# Editing a nanobody against a DUF493 protein

The target is a DUF493 domain-containing protein from Bacteroidota, possibly just one domain of it: MNAKFDLSSFREKLDAHSSFPTLYMFKFIVPKGKENQLASLLPNNEMKLKASSKGTYISATIQVMMPSSDAIIDVYLRASKIDGVIAL

The starting binder is a 120-residue nanobody (VHH): QVQLVESGGGVVQPGRSLRLSCAASGFTLSSYTGGWYRQAPGKQRELVASIARKTGITNYADSVKGRFTISRDNSKNTMYLQMNSLKPEDTAVYYCATAGDYDGDVYDYWGQGTQVTVSS

Co-folded model of the target and the binder:
């Protein structure tokens, strides 16, 4: 398993600036055809999808009430397994 | 007019370092997630590294993890790729790119590329 995201500085920011539980907005860019893999990370949540102007990529936005920094980090770690994913 | 201009490519020996720069004009670079991609001859373009606009989360291809570092200097509106311990398989045209979700659309802007050649 290859973790593509470096989350060390981000965890510090979450711990310093968030009061949990919090409504957290995830935004990702994925290659076209990968959006369902992303959706499976946060099942039963509405995911807003928009194609890039050239159609090569899909922007995905998901707002979720998150209970902790660890829960947010876990989503990013799991998303990092999707080839070509970019966190926004 | 939106523009991304890469610089810093060149020919180097294996084990050496290069730093690529991507200067943005016509927009604020930190408002977009930035990335470096590369394309070797006969291969598809691949994501090398990215840095998220809001969170600062970085992402790296497994082949460059621990050797390459993406960063940005917002005062210079410039993104960088520090490439250490270069290998012949890093030879490619390197592109900087940005992506963002803006006003109902997703924008992706690309530079024209800079050649990196690692010869042994």
């Amino acid at each position: 398993m290859n973790a593509k995201f470096d989350l060390s500085s981000f965890r510090e920011k979450l711990d310093a600036h968030s009061s949990f539980p919090t409504l957290y907005m995830f935004k990702f860019i994925v290659p076209k055809g990968k959006e369902n893999q992303l959706a499976s990370l946060l099942p039963n949540n509405e995911m807003k999808l928009k194609a890039s102007s050239k159609g090569t990529y899909i922007s995905a936005t998901i707002q979720v009430m998150m209970p902790s920094s660890d829960a947010i980090i876990d989503v990013y770690l799991r998303a990092s397994k999707i080839d070509g994913v970019i966190a926004l | 007019q939106v523009q991304l201009v890469e610089s810093g490519g060149g020919v180097v020996q294996p084990g050496r370092s290069l730093r690529l720069s991507c200067a943005a004009s016509g927009f604020t670079l930190s408002s977009y997630t930035g990335g470096w991609y590369r394309q070797a001859p006969g291969k598809q373009r691949e994501l090398v590294a990215s840095i998220a606009r809001k969170t600062g989360i970085t992402n790296y291809a497994d082949s460059v993890k621990g050797r390459f570092t993406i960063s940005r200097d917002n005062s210079k509106n410039t993104m960088y790729l520090q490439m250490n311990s270069l290998k012949p398989e890093d030879t490619a045209v390197y592109y900087c790119a940005t992506a963002g979700d803006y006003d109902g659309d997703v924008y992706d802007y690309w530079g024209q590329g800079t050649q990196v050649t690692v010869s042994s």

The site takes in the target's N-terminal residues, strands around Met25 and Tyr57, helix residues such as Phe10 and Tyr76, and the largely hydrophobic tail from Gly84 to Leu88. Numbering is sequential along each chain and follows no antibody scheme.

Every structure and every effect on binding here is computed, not measured. Each mutant is made from the best design so far, called the working design, and compared with it. At the outset, the nanobody cannot be placed on the target with confidence.

## Lys54Phe

This edit swaps a flexible, positive side chain in CDR2 for an aromatic ring. With the binder's position unsettled, the old lysine has no known partner.

What Lys54Phe does, basically, is reduce predicted binding. The mutant has no reliable pose either, so contacts cannot explain the loss. The edit is dropped.

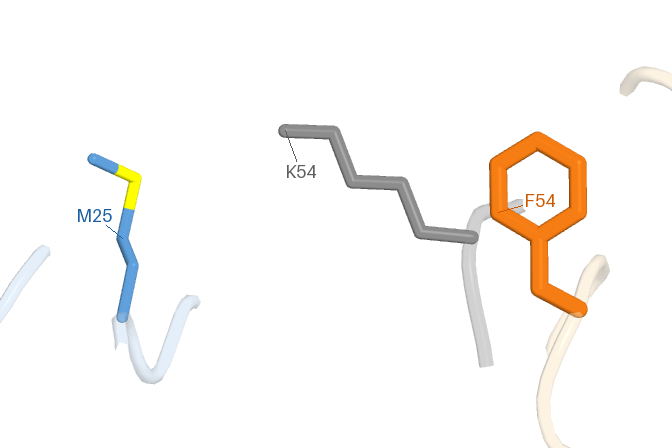
Lys54Phe near target Met25, with the old side chain in gray, the new one in orange and the target in blue. Here and below, any dashes link polar atoms that lie close in one sampled model; the text counts only contacts that most of the models share.

## Gly104Leu and Asp108Tyr

Both edits add bulk to CDR3, and the second removes a negative charge. Neither old residue has contacts we can trust.

With this pair, the binder is predicted to grip the target about the same. Its placement remains uncertain, and neither edit is kept.

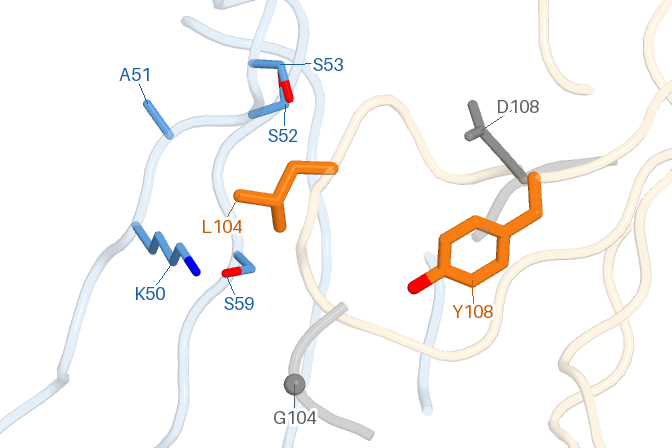
Gly104Leu and Asp108Tyr with target Lys50 through Ser53 and Ser59, the old binder overlaid on the new pose.

## Ile57Phe

A branched hydrophobic residue in CDR2, with no established neighbors on the target, becomes a larger aromatic one.

The computed consequence for complex formation is no real difference. No convincing pose emerges, and the working design keeps its isoleucine.

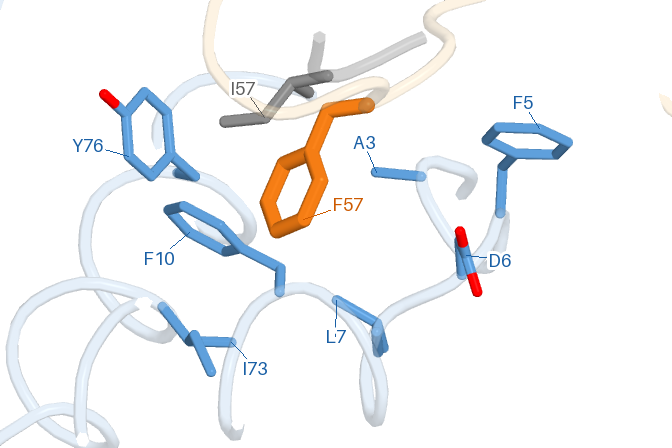
Ile57Phe among target residues including Phe5, Leu7, Phe10 and Tyr76.

## Thr33Phe and Ser50Leu

Two small hydroxyl-bearing residues, in CDR1 and CDR2 respectively, become larger and greasier. What the originals touch is unknown.

The pair seems to hurt modelled binding. Crowding is conceivable, but there is no dependable structure to show it or to separate the two edits. Both are discarded.

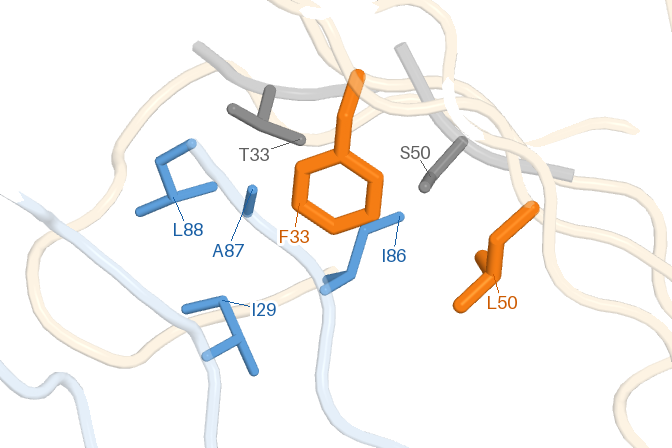
Thr33Phe and Ser50Leu with target Ile29, Ile86, Ala87 and Leu88.

## Arg53Met

The binder's Arg53, in CDR2, has no assignable partner. Methionine keeps much of its length and removes its charge.

Arg53Met essentially leaves predicted binding as it was. The binder still lacks a settled position, and the edit is set aside.

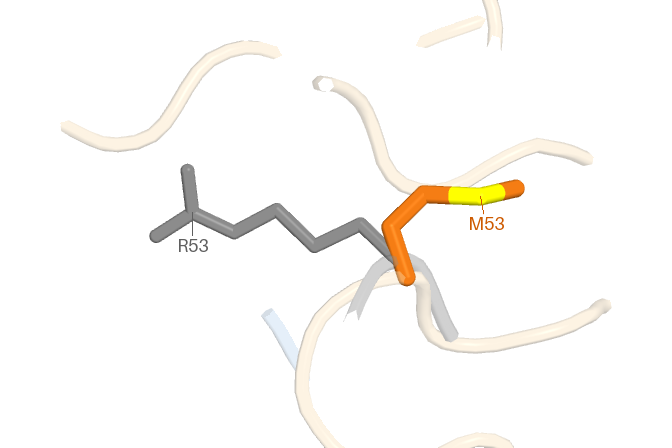
Arg53Met, with the old binder overlaid on the new pose and no target residue close enough to draw.

## Arg53Gly

The same arginine now loses its side chain entirely, which also gives the backbone more freedom.

With Arg53Gly, the expected hold on the target is about the same, and the pose is still doubtful. The two substitutions suggest that this side chain contributes little in the starting design. Arginine stays.

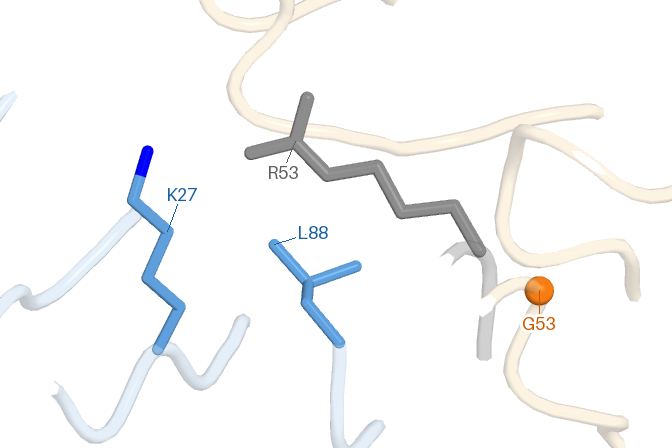
Arg53Gly with target Lys27 and Leu88.

## Asn59Ser and Gly104Tyr

This mutant shortens a polar side chain in CDR2 and adds a ring to CDR3. Neither original residue can be matched to a target partner.

For complex formation, the prediction shows little difference. There is again no trustworthy interface to inspect, and the starting sequence remains the working design.

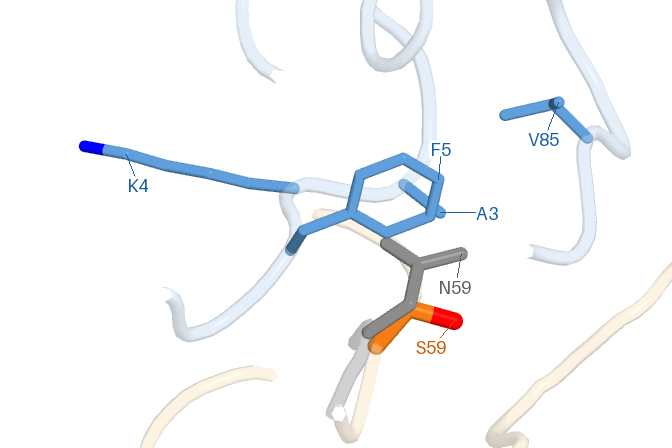
Asn59Ser with target Ala3, Lys4, Phe5 and Val85.

## Lys54Arg and Thr58Glu

In CDR2, one positive residue replaces another and a threonine becomes an acid. The old residues have no defined contacts.

These edits seem to help predicted binding, and both enter the working design. A pose can now be read. The binder's Arg54 hydrogen-bonds to the backbone of target Met25 and rests against target Lys27 and Leu88. Its Glu58 lies against target Lys4, and their backbones share a hydrogen bond.

Arginine's broad guanidinium group may reach a backbone carbonyl more readily than lysine's amine, while phenylalanine cannot offer that bond at all. Since the edits arrive together, neither gets sole credit.

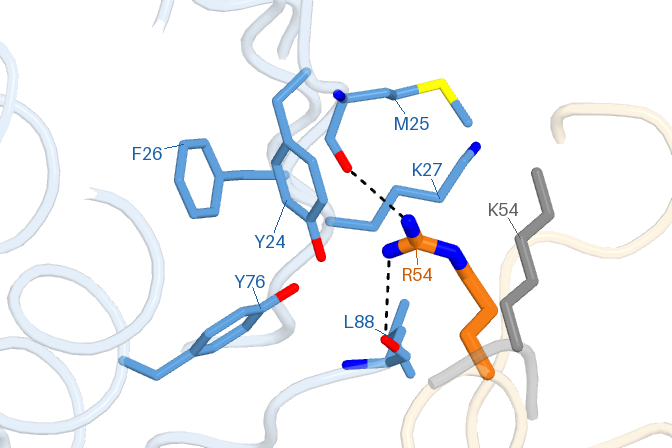
Lys54Arg with target Tyr24 through Lys27, Tyr76 and Leu88.

## Arg54Lys and Val106Ile

Arg54, with its bond to target Met25, returns to lysine. In CDR3, Val106 grows by one carbon. The valine touches target Ser52 and Ser59 and pairs its backbone with that of target Ser53.

What this combination does is reduce computed binding, so it is dropped. The binder's Lys54 retains only the contact with target Leu88. Ile106 meets target Ile29, Ser52, Ile58 and Ser59 but lacks the backbone bond. Wider packing apparently fails to repay the lost hydrogen bonds, though either edit could be responsible.

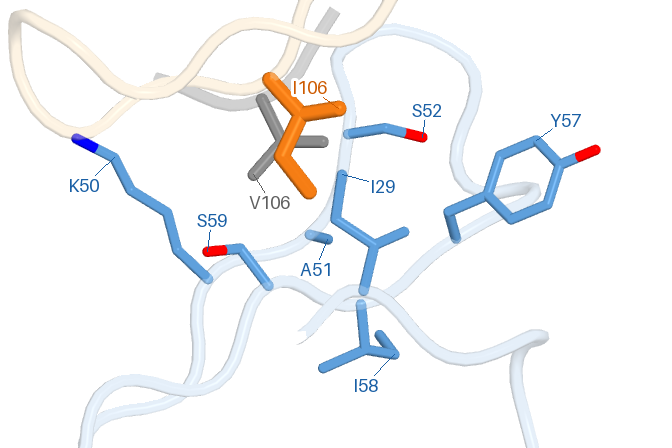
Val106Ile with target residues including Ile29, Ser52, Ile58 and Ser59.

## Ile57Val and Asp108Gln

The binder's Ile57 sits against target Phe5 and Tyr76. Its Asp108 hydrogen-bonds to target Ser52, Thr56 and the backbone of target Lys54, and touches that lysine and target Tyr57. The edits trim the isoleucine and replace the acid with a longer amide.

With these changes, the binder is predicted to grip far worse, and it no longer has a reliable pose. Valine may be too short for its aromatic neighbors, or glutamine may disrupt the polar network. Neither is carried forward.

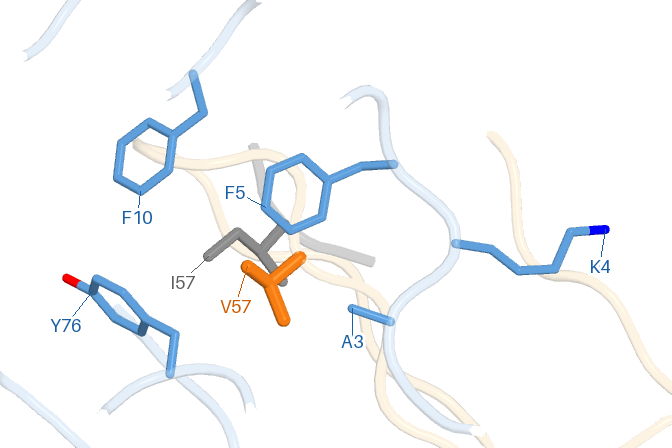
Ile57Val with target Ala3, Lys4, Phe5, Phe10 and Tyr76.

## Arg53Phe and Asp108Ser

Asp108, with the same polar network, now shrinks to serine. Arg53, which makes no consistent target contact, becomes aromatic.

The modelled effect on complex formation is about nil, and the working design stands. Neither new residue engages the target steadily, and the pose shifts. Among other changes, binder Ile57 picks up target Leu7, while binder Leu47 and Ser50 leave target Gly84 and Ile86.

The aspartate's network thus looks dispensable. That casts suspicion on Ile57Val in the previous mutant, without proving the case.

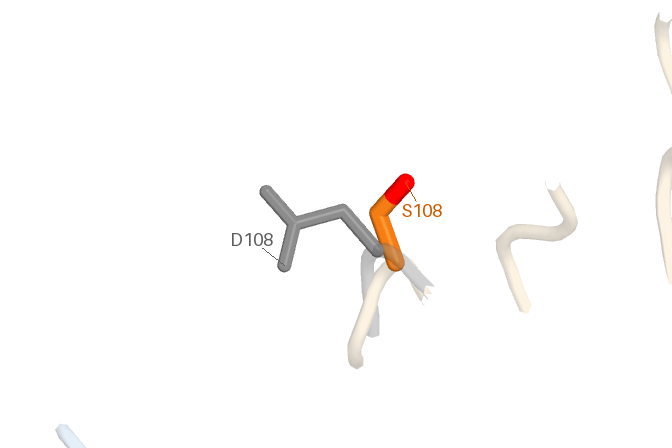
Asp108Ser, with the old binder superimposed on the new pose and no target residue near enough to show.

## Thr33Ser and Asp108Tyr

Thr33, which leans on target Leu88, loses a methyl group. Asp108, bonded to the target's Ser52 to Thr56 stretch, becomes tyrosine.

The pair appears to help binding in the prediction, and both edits join the working design. Ser33 hydrogen-bonds to the backbone of target Ala87, and Tyr108 nestles against target Ile29, Tyr57 and Ile86. Binder Asp101 gains a hydrogen bond to target Ser59, as does the backbone of binder Tyr60 to target Asn2, while binder Ser50 loses target Ile86.

The ring plausibly covers hydrophobic surface, and serine may fit closer to the target's tail. Neither edit is isolated, and Asp108Tyr brings no gain alongside Gly104Leu in the starting design, so any benefit probably depends on context.

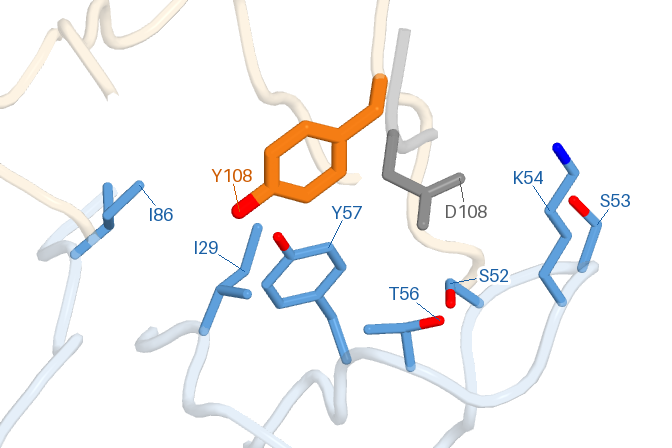
Asp108Tyr with target residues including Ile29, Ser52, Thr56, Tyr57 and Ile86.

## Arg53Ser and Glu58Thr

Arg53, which only grazes target Ala87 and Leu88, becomes serine. Glu58, whose backbone pairs with target Lys4, reverts to threonine.

What these edits do is sharply reduce predicted binding, and both are rejected. The binder's Ser53 is as marginal as the arginine, while Thr58 loses the backbone bond and merely brushes target Phe5. Binder Leu47 and Asn59 also let go of target Met1, and new contacts elsewhere do not compensate.

Position 53 tolerates other substitutions, so Glu58Thr is the likelier cause. Threonine has the same backbone atoms, so the side chain presumably acts indirectly, through how this segment lines up with the target.

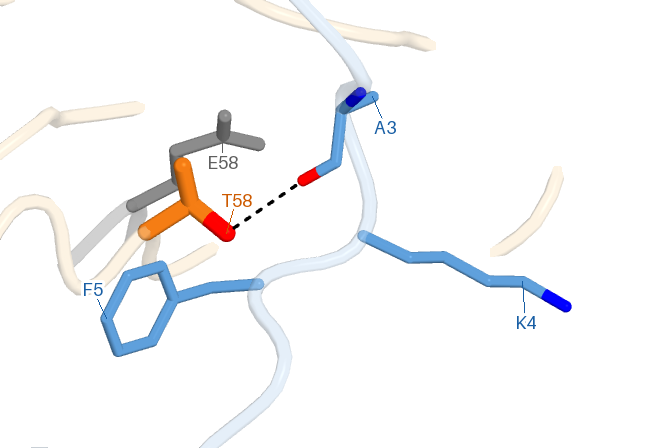
Glu58Thr with target Ala3, Lys4 and Phe5.

## Ser31Asp and Arg54Lys

Ser31, in CDR1, has no lasting contact with the target and becomes an acid. Arg54, bonded to the backbone of target Met25 and touching target Leu88, again becomes lysine.

With this pair, the modelled grip is worse, so the working design is unchanged. Asp31 finds no steady partner. The lysine touches target Phe10 and Leu88 but misses the Met25 bond, and binder Glu58 loses its bond to target Lys4. Both mutants that restore lysine fare worse, which points to a role for arginine, although each carries a second edit.

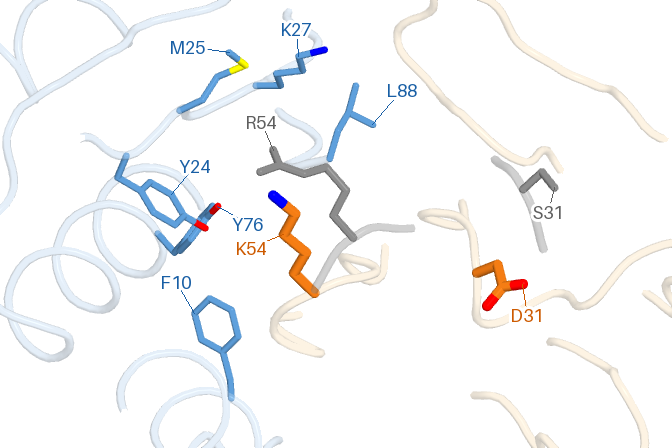
Arg54Lys and Ser31Asp with target residues including Phe10, Met25, Lys27 and Leu88.

## Asn59Ile

The binder's Asn59 touches target Met1 and Ala3 and hydrogen-bonds to the backbone of that alanine. Isoleucine replaces its amide with a branched hydrocarbon.

The predicted consequence for complex formation is a gain, attributable to this edit alone, and it is kept. Ile59 fits against target Met1, Ser80 and Val85. Binder Ser50 regains target Ile86, and binder Ile57 reaches target Phe10. The losses include a salt bridge from binder Asp105 to target Lys50.

This mostly nonpolar patch probably rewards hydrophobic bulk more than hydrogen bonding. That would also fit the lack of gain from the earlier mutant with serine here.

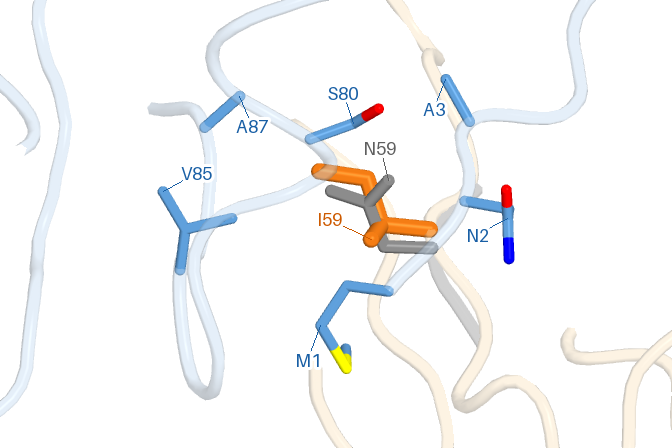
Asn59Ile with target Met1, Asn2, Ala3, Ser80, Val85 and Ala87.

## Tyr107Phe

This edit removes the hydroxyl from a CDR3 tyrosine that has no persistent target contact.

It seems not to matter for computed binding. Phenylalanine is similarly uninvolved, which likely explains the result, and the tyrosine stays.

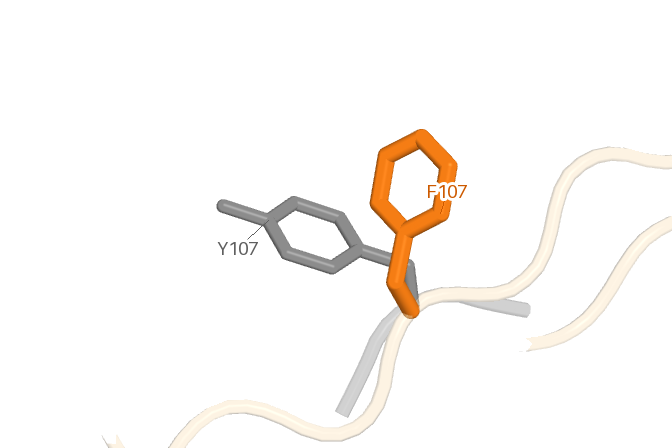
Tyr107Phe, with no target residue within drawing distance.

## What this target wants from a binder

The best design overall carries Thr33Ser, Lys54Arg, Thr58Glu, Asn59Ile and Asp108Tyr: QVQLVESGGGVVQPGRSLRLSCAASGFTLSSYSGGWYRQAPGKQRELVASIARRTGIEIYADSVKGRFTISRDNSKNTMYLQMNSLKPEDTAVYYCATAGDYDGDVYYYWGQGTQVTVSS

It is predicted to bind far better than the starting nanobody, and its interface is modelled with confidence.

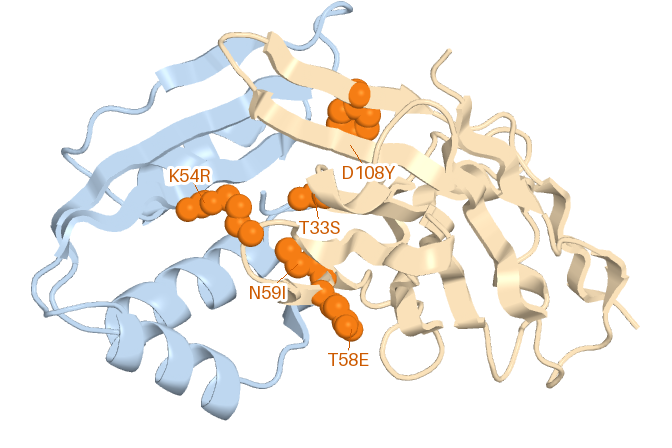
The whole final complex, with the target in pale blue, the binder in pale orange and the side chains that differ from the start as orange spheres.

The predictions favor an interface built largely on CDR2. They prefer arginine at binder position 54, bonding to the backbone of target Met25, and glutamate at 58, where the binder's backbone pairs with target Lys4. They also favor hydrophobic side chains at 57 and 59: isoleucine at 57 meets target Phe5, Phe10 and Tyr76, and isoleucine at 59 meets target Met1, Ser80 and Val85. Only the gain at 59 is traced to a single edit.

Around that core, the favored combination is a small serine at binder position 33, bonding to the backbone of target Ala87, with an aromatic tyrosine at 108, against target Ile29 and Tyr57. Unedited residues take part too. Binder Asp101 forms a salt bridge with target Lys27, and framework Leu47 covers target Met1, Gly84 and Ile86.

The predictions argue against lysine or phenylalanine at binder position 54 and threonine at 58. They also disfavor Ile57Val paired with Asp108Gln, and bulky residues at 33 and 50 together. Little is expected from editing binder positions 53 or 107, whose side chains hardly engage the target.